Q: The target is ferrous iron transport protein A from a Chloroflexota bacterium: MVSLPPELAAKVEHAPNAPVDLIVRVKDDPSAHVHELESLGWIVRRTFSLTPSVAIKGPASASLALANKNWVLAIEEDKPVHTM

The starting nanobody, numbered sequentially along its chain, is: QVQLVESGGGPVEAGGSLRLSCAASGRTSSIFSMAWFRQAPGKEREFLSVLIWSINEASIADSVKGRFTMSRDPAKITVYLQMNGLKPEDTAVYYCAARSRIRSGSYRDLSAYDDWGQGTQVTVSS

Predicted starting complex, target first:
Amino acid sequence: MVSLPPELAAKVEHAPNAPVDLIVRVKDDPSAHVHELESLGWIVRRTFSLTPSVAIKGPASASLALANKNWVLAIEEDKPVHTM
Amino acid sequence: QVQLVESGGGPVEAGGSLRLSCAASGRTSSIFSMAWFRQAPGKEREFLSVLIWSINEASIADSVKGRFTMSRDPAKITVYLQMNGLKPEDTAVYYCAARSRIRSGSYRDLSAYDDWGQGTQVTVSS
């Protein structure tokens, strides 16, 4: 079970239908989890093999079930690239 | 329980366009997502697209990506399938489906959906 980032946890509590874009870091092959992510209500946008992860989009409330999966290492919001 | 009614099908020439509509009624506040499927003669029902209602985000099957798009009108509780560049291979009965809660099964699977429309025929002539 992983902790949700505070901003995401606040959306789950107060804006459960807010759209979120997430990067989910996983223990193993990210493609092995695509079907399960889709069943949990996520649109899977892409997978990353270098740092095993999956980019997904869905309502904030769907994050709760995701945080309990034993194959999830971390959950972060996928934010637009910042220019420094 | 949600009732779904498709419309907008019919004959069209190859290269043409159609816009299908699916109006939902009944317990529509419970809708999590709506989808389009099609079934060509002699073939299994094929996933085309899904829209997650609360966030207005859609995913389109690779086989029709670039030609088909999905959208909604929340005031009418209606989803649309815009079909461009139609080919004879697109001839099928097109079905609307609704999933009222997150449940087992991918949104690509028939078993994910609680309610189905009766379908609308699309016939693309060469």
């Amino acid at each position: 079970m992983v902790s949700l980032p505070p901003e995401l946890a606040a959306k789950v509590e107060h804006a459960p239908n807010a759209p979120v874009d997430l990067i989910v870091r996983v223990k193993d092959d990210p493609s092995a989890h695509v079907h399960e992510l889709e069943s949990l209500g996520w649109i899977v946008r892409r997978t990353f093999s270098l740092t095993p992860s999956v980019a997904i989009k869905g309502p904030a409330s769907a994050s709760l079930a995701l945080a309990n999966k034993n194959w999830v290492l971390a959950i972060e919001e996928d934010k637009p690239v910042h220019t420094m | 329980q949600v009732q779904l009614v498709e419309s907008g099908g019919g004959p069209v020439e190859a290269g043409g366009s159609l816009r299908l509509s699916c109006a939902a009624s009944g317990r529509t506040s419970s809708i999590f997502s709506m989808a389009w499927f099609r079934q060509a003669p002699g073939k299994e029902r094929e996933f085309l697209s899904v829209l997650i209602w609360s966030i207005n985000e859609a995913s389109i099957a690779d086989s029709v990506k670039g030609r088909f798009t999905m959208s909604r009108d929340p005031a009418k509780i209606t989803v649309y399938l815009q079909m461009n560049g139609l080919k004879p291979e697109d001839t099928a009965v097109y079905y609307c489906a609704a999933r009222s809660r997150i449940r087992s099964g991918s949104y690509r699977d028939l078993s994910a959906y609680d309610d189905w429309g009766q379908g609308t025929q699309v016939t693309v002539s060469s």

A: Every structure and binding outcome here is computed, and none is measured.

Q: In what direction, if any, would E57Y with S106F move binding?

A: Sharply downward, by prediction. The binder's CDR2 Glu57 starts in a salt bridge with target Lys57, while CDR3 Ser106 rests against target His35 and hydrogen-bonds to Glu38. With aromatic rings at both positions, no reliable complex emerges. Crowding is plausible, but neither mutation can be singled out.

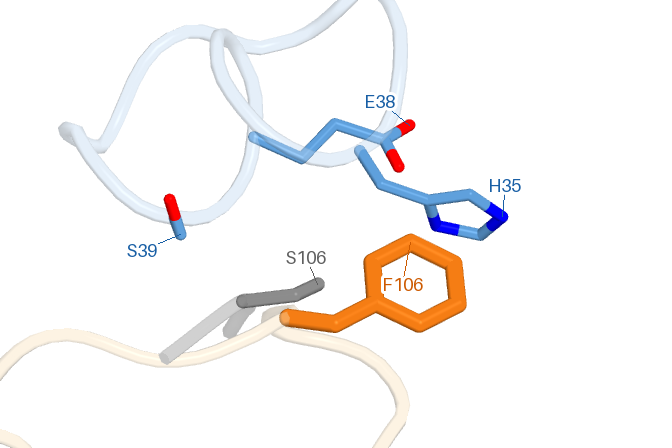
S106F near target His35, Glu38 and Ser39, with the old side chain gray, the new one orange and target residues blue. Throughout, dashed lines are the polar contacts of just the one model drawn; only those that persist from model to model count as bonds in the text.

Q: Assess whether S54L, I55F and G105L together damage binding.

A: They do; predicted binding suffers badly. In CDR2, Ser54 meets target Asn17, and Ile55 nestles against Pro19, Gly58 and Pro59. CDR3 Gly105 only grazes target Ser39. All three replacements add bulk, which may not fit, and the binder's placement becomes uncertain.

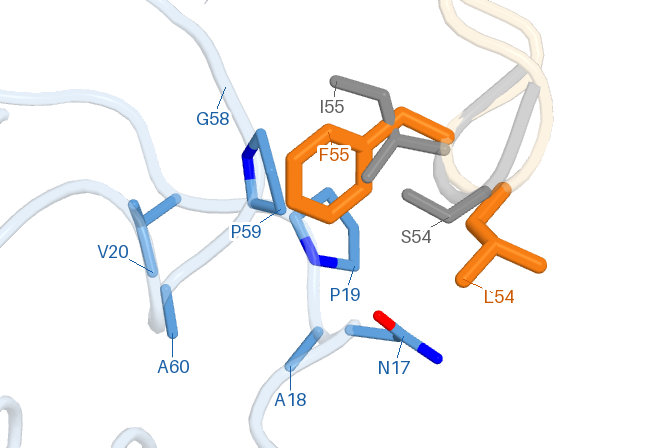
I55F and S54L, overlaid on the earlier pose, near target Asn17, Pro19, Gly58 and Pro59.

Q: I'm tempted to drop the variant with I52F, I102V and D109S. Would that mean missing a better binder?

A: No, drop it; predicted binding declines steeply. The mutations disturb three contacts: CDR2 Ile52 against target Ile43, CDR3 Ile102 against target Leu40, and CDR3 Asp109's hydrogen bond to target His35. Without a dependable pose, their effects can't be separated.

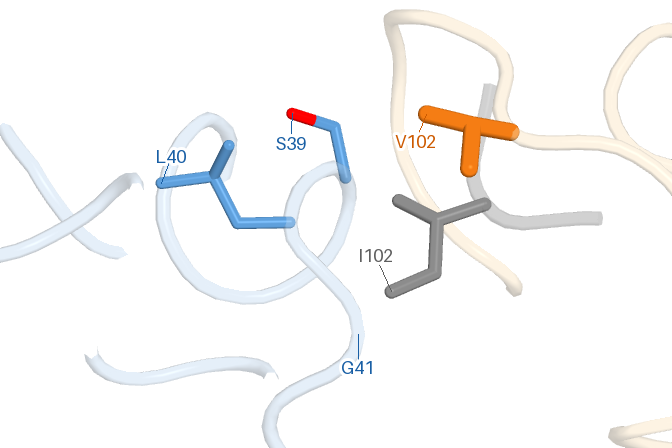
I102V, overlaid on the earlier pose, near target Ser39, Leu40 and Gly41.

Q: Which way would I52Y, R99D and Y107F move binding?

A: Far downward in the model, with no settled pose. Binder position 52 again gains a ring beside target Ile43. In CDR3, Tyr107, which hydrogen-bonds to target Glu38, loses its hydroxyl, and position 99 turns negative near that same glutamate. Any of these could hurt.

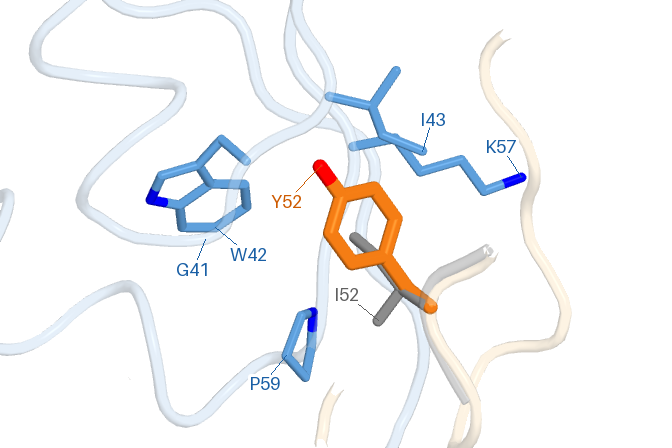
I52Y, overlaid on the earlier pose, near target Trp42, Ile43 and Lys57.

Q: Do F32A and A58G damage binding?

A: They do; computed binding suffers greatly, and no trustworthy arrangement remains. CDR1 Phe32 covers target Gly41 and Pro59, a surface that alanine probably cannot reach. CDR2 Ala58 merely brushes target Ile43, though glycine could loosen the loop.

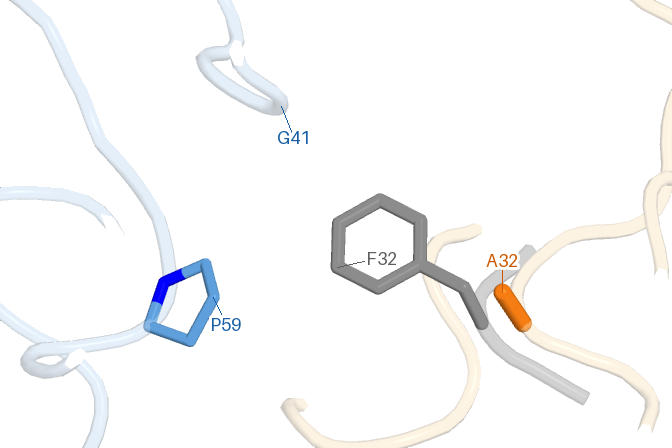
F32A beside target Gly41 and Pro59.

Q: Would I miss a better binder by dropping E57T?

A: No, it is predicted to bind about the same. The binder loses its salt bridge to target Lys57, but threonine still lies against that lysine and also meets Ile43. The added packing may offset the lost charge pair. The starting design remains the current lead.

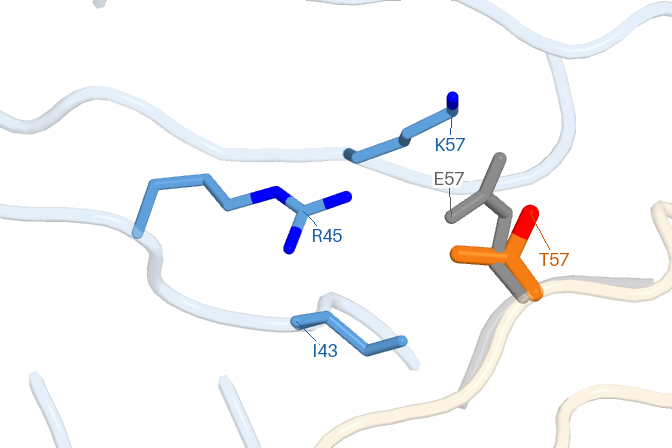
E57T near target Ile43, Arg45 and Lys57.

Q: Where would I55W with A58F take binding?

A: Steeply downward, the model says, with no credible pose. Binder Ile55 already fits against target Pro19, Gly58 and Pro59, and Ala58 sits at the edge of target Ile43. Two large rings may be more than this stretch of CDR2 can accommodate.

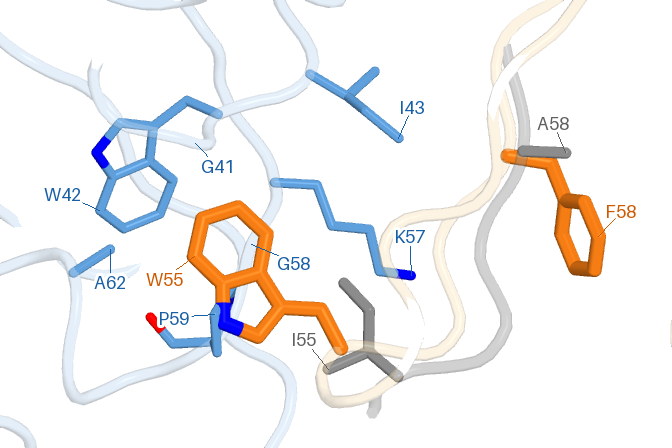
I55W and A58F, overlaid on the earlier pose, near target Ile43, Lys57, Gly58 and Pro59.

Q: Assess whether E57T, I102M and R103Y damage binding.

A: They don't; predicted binding improves. Binder Thr57 again meets target Ile43 and Lys57. In CDR3, Met102 reaches target Ala62, whereas isoleucine lay against Leu40. Tyr103 covers target Leu40 and Ala65, whereas arginine only skimmed Ser39. Since E57T alone is neutral, the CDR3 pair probably helps by covering more hydrophobic surface. This variant becomes the current lead.

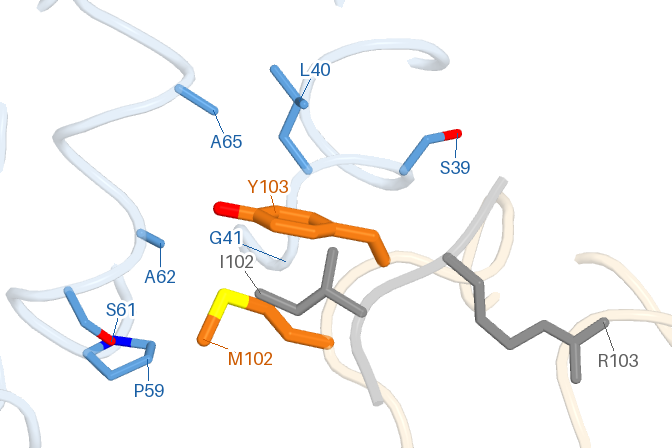
I102M and R103Y near target Leu40, Ala62 and Ala65.

Q: Would dropping M102H with Y107L cost me a better binder?

A: No; expected binding falls heavily, and the pose becomes unreliable. Polar histidine replaces binder Met102 beside the nonpolar target Ala62. Leucine lacks the ring and hydroxyl of binder Tyr107, which lies against target Glu38 and Ile43 and hydrogen-bonds to the former. Either change could be responsible.

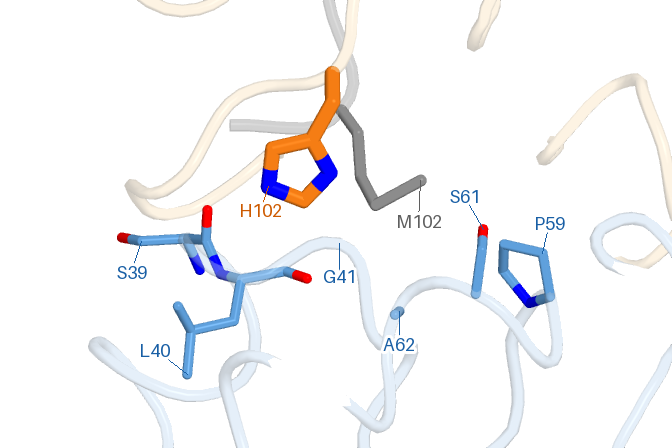
M102H, overlaid on the earlier pose, near target Leu40, Gly41 and Ala62.

Q: In what direction would S33A and Y103S move binding?

A: Upward, by prediction, so both enter the current lead. CDR1 position 33 has no consistent target contact either way. Binder Ser103 gives up tyrosine's packing against target Leu40 and Ala65, only brushing Ser39 and Leu40. Meanwhile, binder Met102 gains a backbone-to-backbone hydrogen bond with target Gly41. The loop may settle better, but the contacts don't reveal which mutation helps.

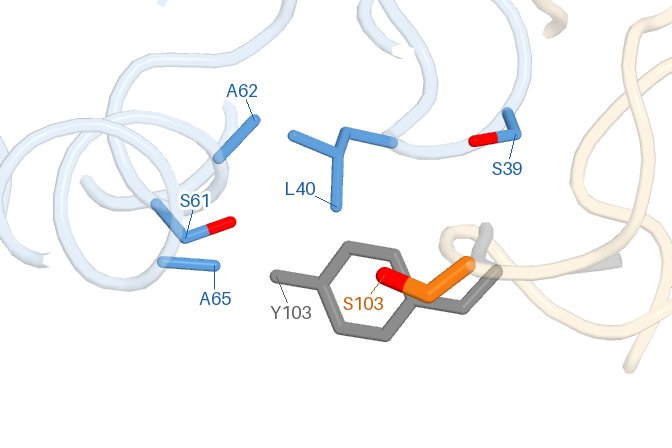
Y103S near target Ser39, Leu40 and Ala65.

Q: Do S54D and S103D damage binding?

A: They do; modelled binding suffers. Binder Asp54 keeps only a glancing contact with target Asn17, and Asp103 grazes Ser39 but no longer Leu40. Binder Ser104 also loses its backbone hydrogen bond with target Ser39. Neither new charge finds a partner, so shedding water there may go unrewarded.

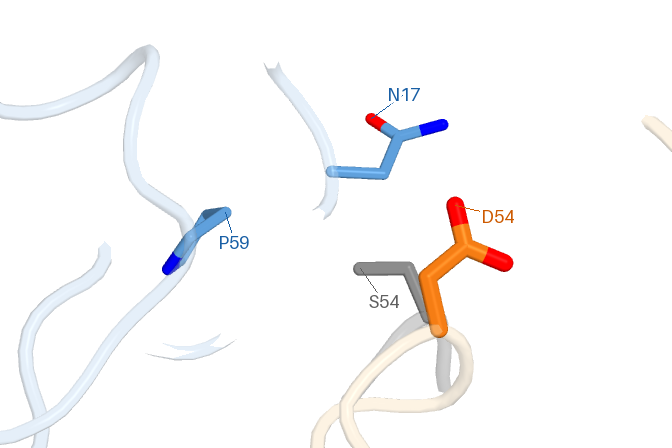
S54D near target Asn17 and Pro59.

Q: I'm tempted to drop G105S with Y107N. Would I miss anything?

A: No; predicted binding declines drastically, leaving no convincing pose. Asparagine can hydrogen-bond but probably cannot span target Glu38 and Ile43 as binder Tyr107 does. Binder Gly105, lightly touching target Glu38 and Ser39, may also allow a backbone turn that serine resists.

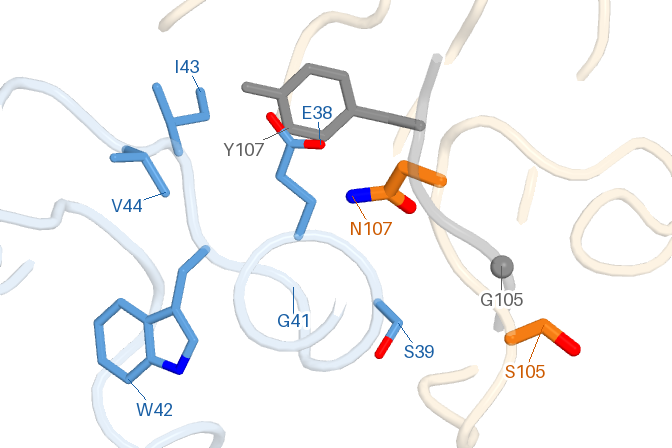
Y107N and G105S near target Glu38, Ser39, Trp42 and Ile43.

Q: Which way would S106G move binding?

A: Upward in the model, making this the current lead. Binder Ser106's packing against target His35 and hydrogen bond to Glu38 give way to a bond from glycine's backbone to His35.

Its neighbors rearrange too. Binder Tyr107 swaps its side-chain hydrogen bond to target Glu38 for one from its backbone, and also bonds to the backbone of target Gly41. Binder Arg99 gains a bond to Glu38's backbone, while Arg108 stops packing against that glutamate. Glycine's small size and flexibility likely let CDR3 fit more closely against the target's helix.

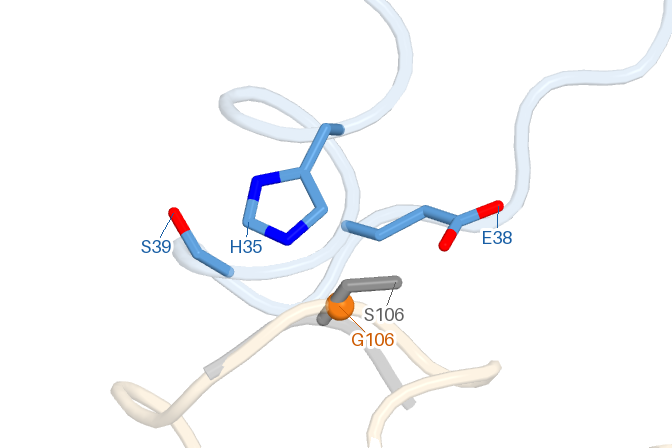
S106G near target His35, Glu38 and Ser39.

Q: Assess whether F32L with G105L damages binding.

A: It does; computed binding suffers severely, with no dependable placement. Leucine keeps binder position 32 hydrophobic but lacks the flat ring that covers target Gly41 and Pro59. At binder position 105, it adds bulk beside target Glu38 and Ser39. Both are plausible culprits.

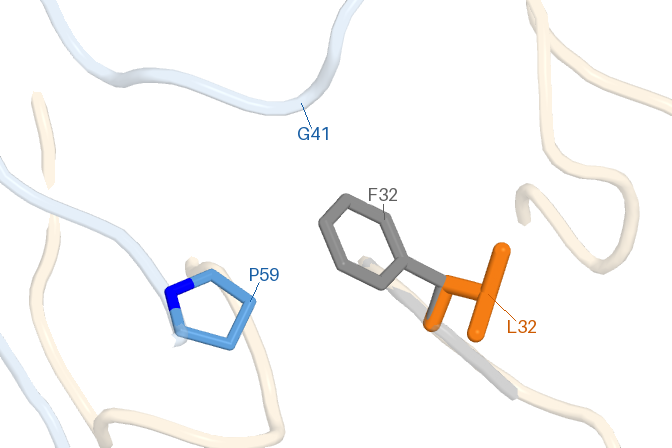
F32L, overlaid on the earlier pose, beside target Gly41 and Pro59.

Q: Would dropping S100L with S103Y mean missing a better binder?

A: Yes, keep it; it is predicted to bind better and becomes the current lead. Binder Tyr103 again covers target Leu40 and Ala65, whereas serine only grazed Ser39. CDR3 position 100 makes no lasting target contact before or after. The ring's packing looks useful, but an earlier variant improves while losing it, so its value may depend on the surrounding loop, or Leu100 may help indirectly.

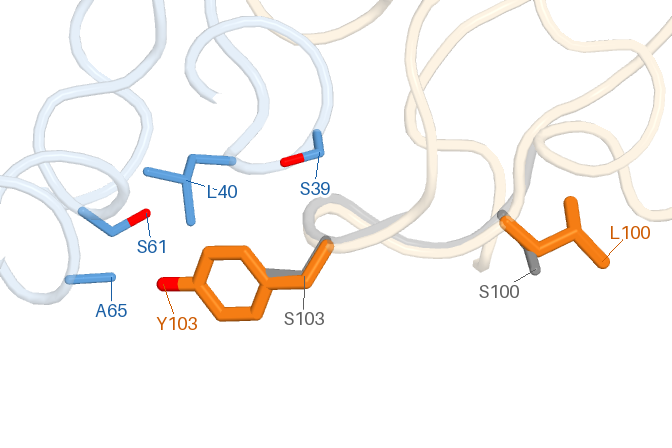
S103Y and S100L near target Ser39, Leu40 and Ala65.

Q: Where would I55A with G105L take binding?

A: Far downward, by prediction, with no reliable complex. Alanine likely leaves a gap where binder Ile55 meets target Pro19, Lys57, Gly58 and Pro59. Binder Leu105 may again crowd the helix around target His35, Glu38 and Ser39, so the blame can't be divided.

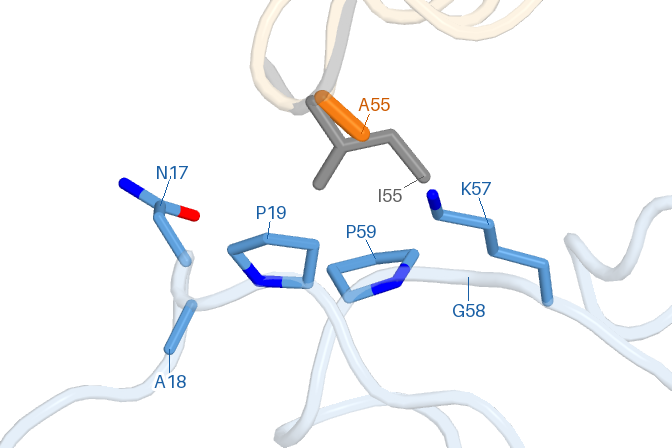
I55A, overlaid on the earlier pose, near target Pro19, Lys57, Gly58 and Pro59.

Q: Do I52L, A58L and Y107V damage binding?

A: They do; predicted binding suffers greatly, and the pose is unresolved. Binder Tyr107 now lies against target Glu38, Trp42 and Ile43, and its hydroxyl bonds to Gly41's backbone. Valine lacks both that reach and the hydroxyl. The two leucines also reshape the CDR2 surface facing target Ile43.

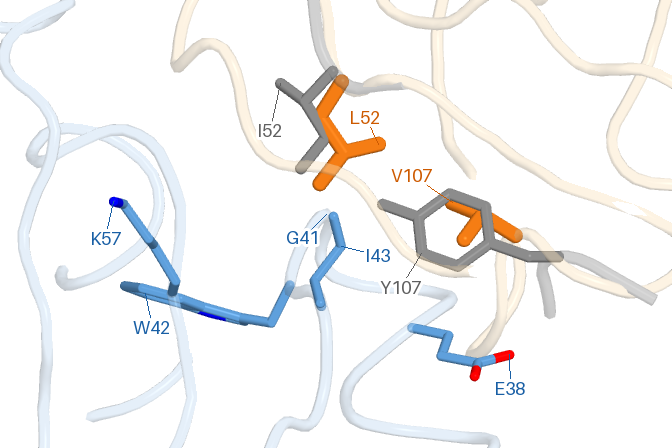
Y107V and I52L, overlaid on the earlier pose, near target Glu38, Gly41, Trp42 and Ile43.

Q: Which design is best overall?

A: The current lead, carrying S33A, E57T, S100L, I102M, R103Y and S106G. It is predicted to bind far better than the start, with a confidently modelled interface.

Its sequence is: QVQLVESGGGPVEAGGSLRLSCAASGRTSSIFAMAWFRQAPGKEREFLSVLIWSINTASIADSVKGRFTMSRDPAKITVYLQMNGLKPEDTAVYYCAARLRMYSGGYRDLSAYDDWGQGTQVTVSS

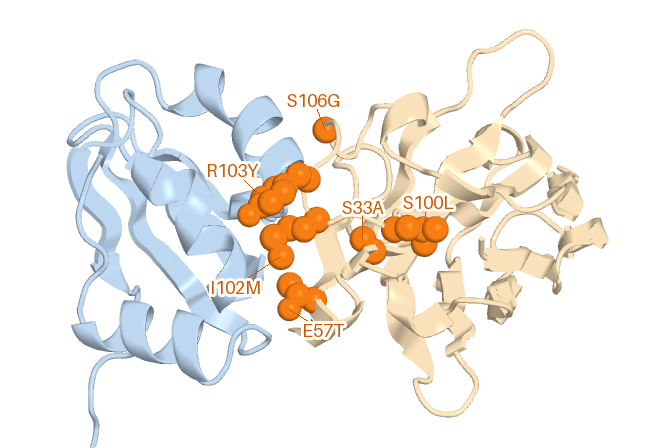
The final complex, with the target pale blue, the binder pale orange and side chains that differ from the start as orange spheres.

Q: What does this target want from a binder?

A: The predictions favor a CDR3 that hydrogen-bonds along target His35 to Gly41, largely through backbone atoms. Glycine at binder position 106 has the clearest support, since it helps alone. Binder Arg99, Met102, Ser104, Tyr107 and Asp109 complete that network. Tyr107 also packs against the target, and every variant replacing it fares far worse.

Around this, they favor well-fitted nonpolar surfaces: binder Phe32's ring over target Gly41 and Pro59, Ile52's branched chain against Ile43, Ile55 against Pro19 and Lys57 to Pro59, and Met102's long chain against Ala62. Binder position 103 can be tyrosine, covering target Leu40 and Ala65, though serine also appears in an improved design. Threonine suffices at binder position 57, without a salt bridge.

The predictions disfavor replacing binder Phe32, Ile52, Ile55, Ala58 or Gly105, adding aromatic rings to CDR2, and placing aspartates at 54 and 103. Those warnings all come from combined mutations, so each position's share remains uncertain.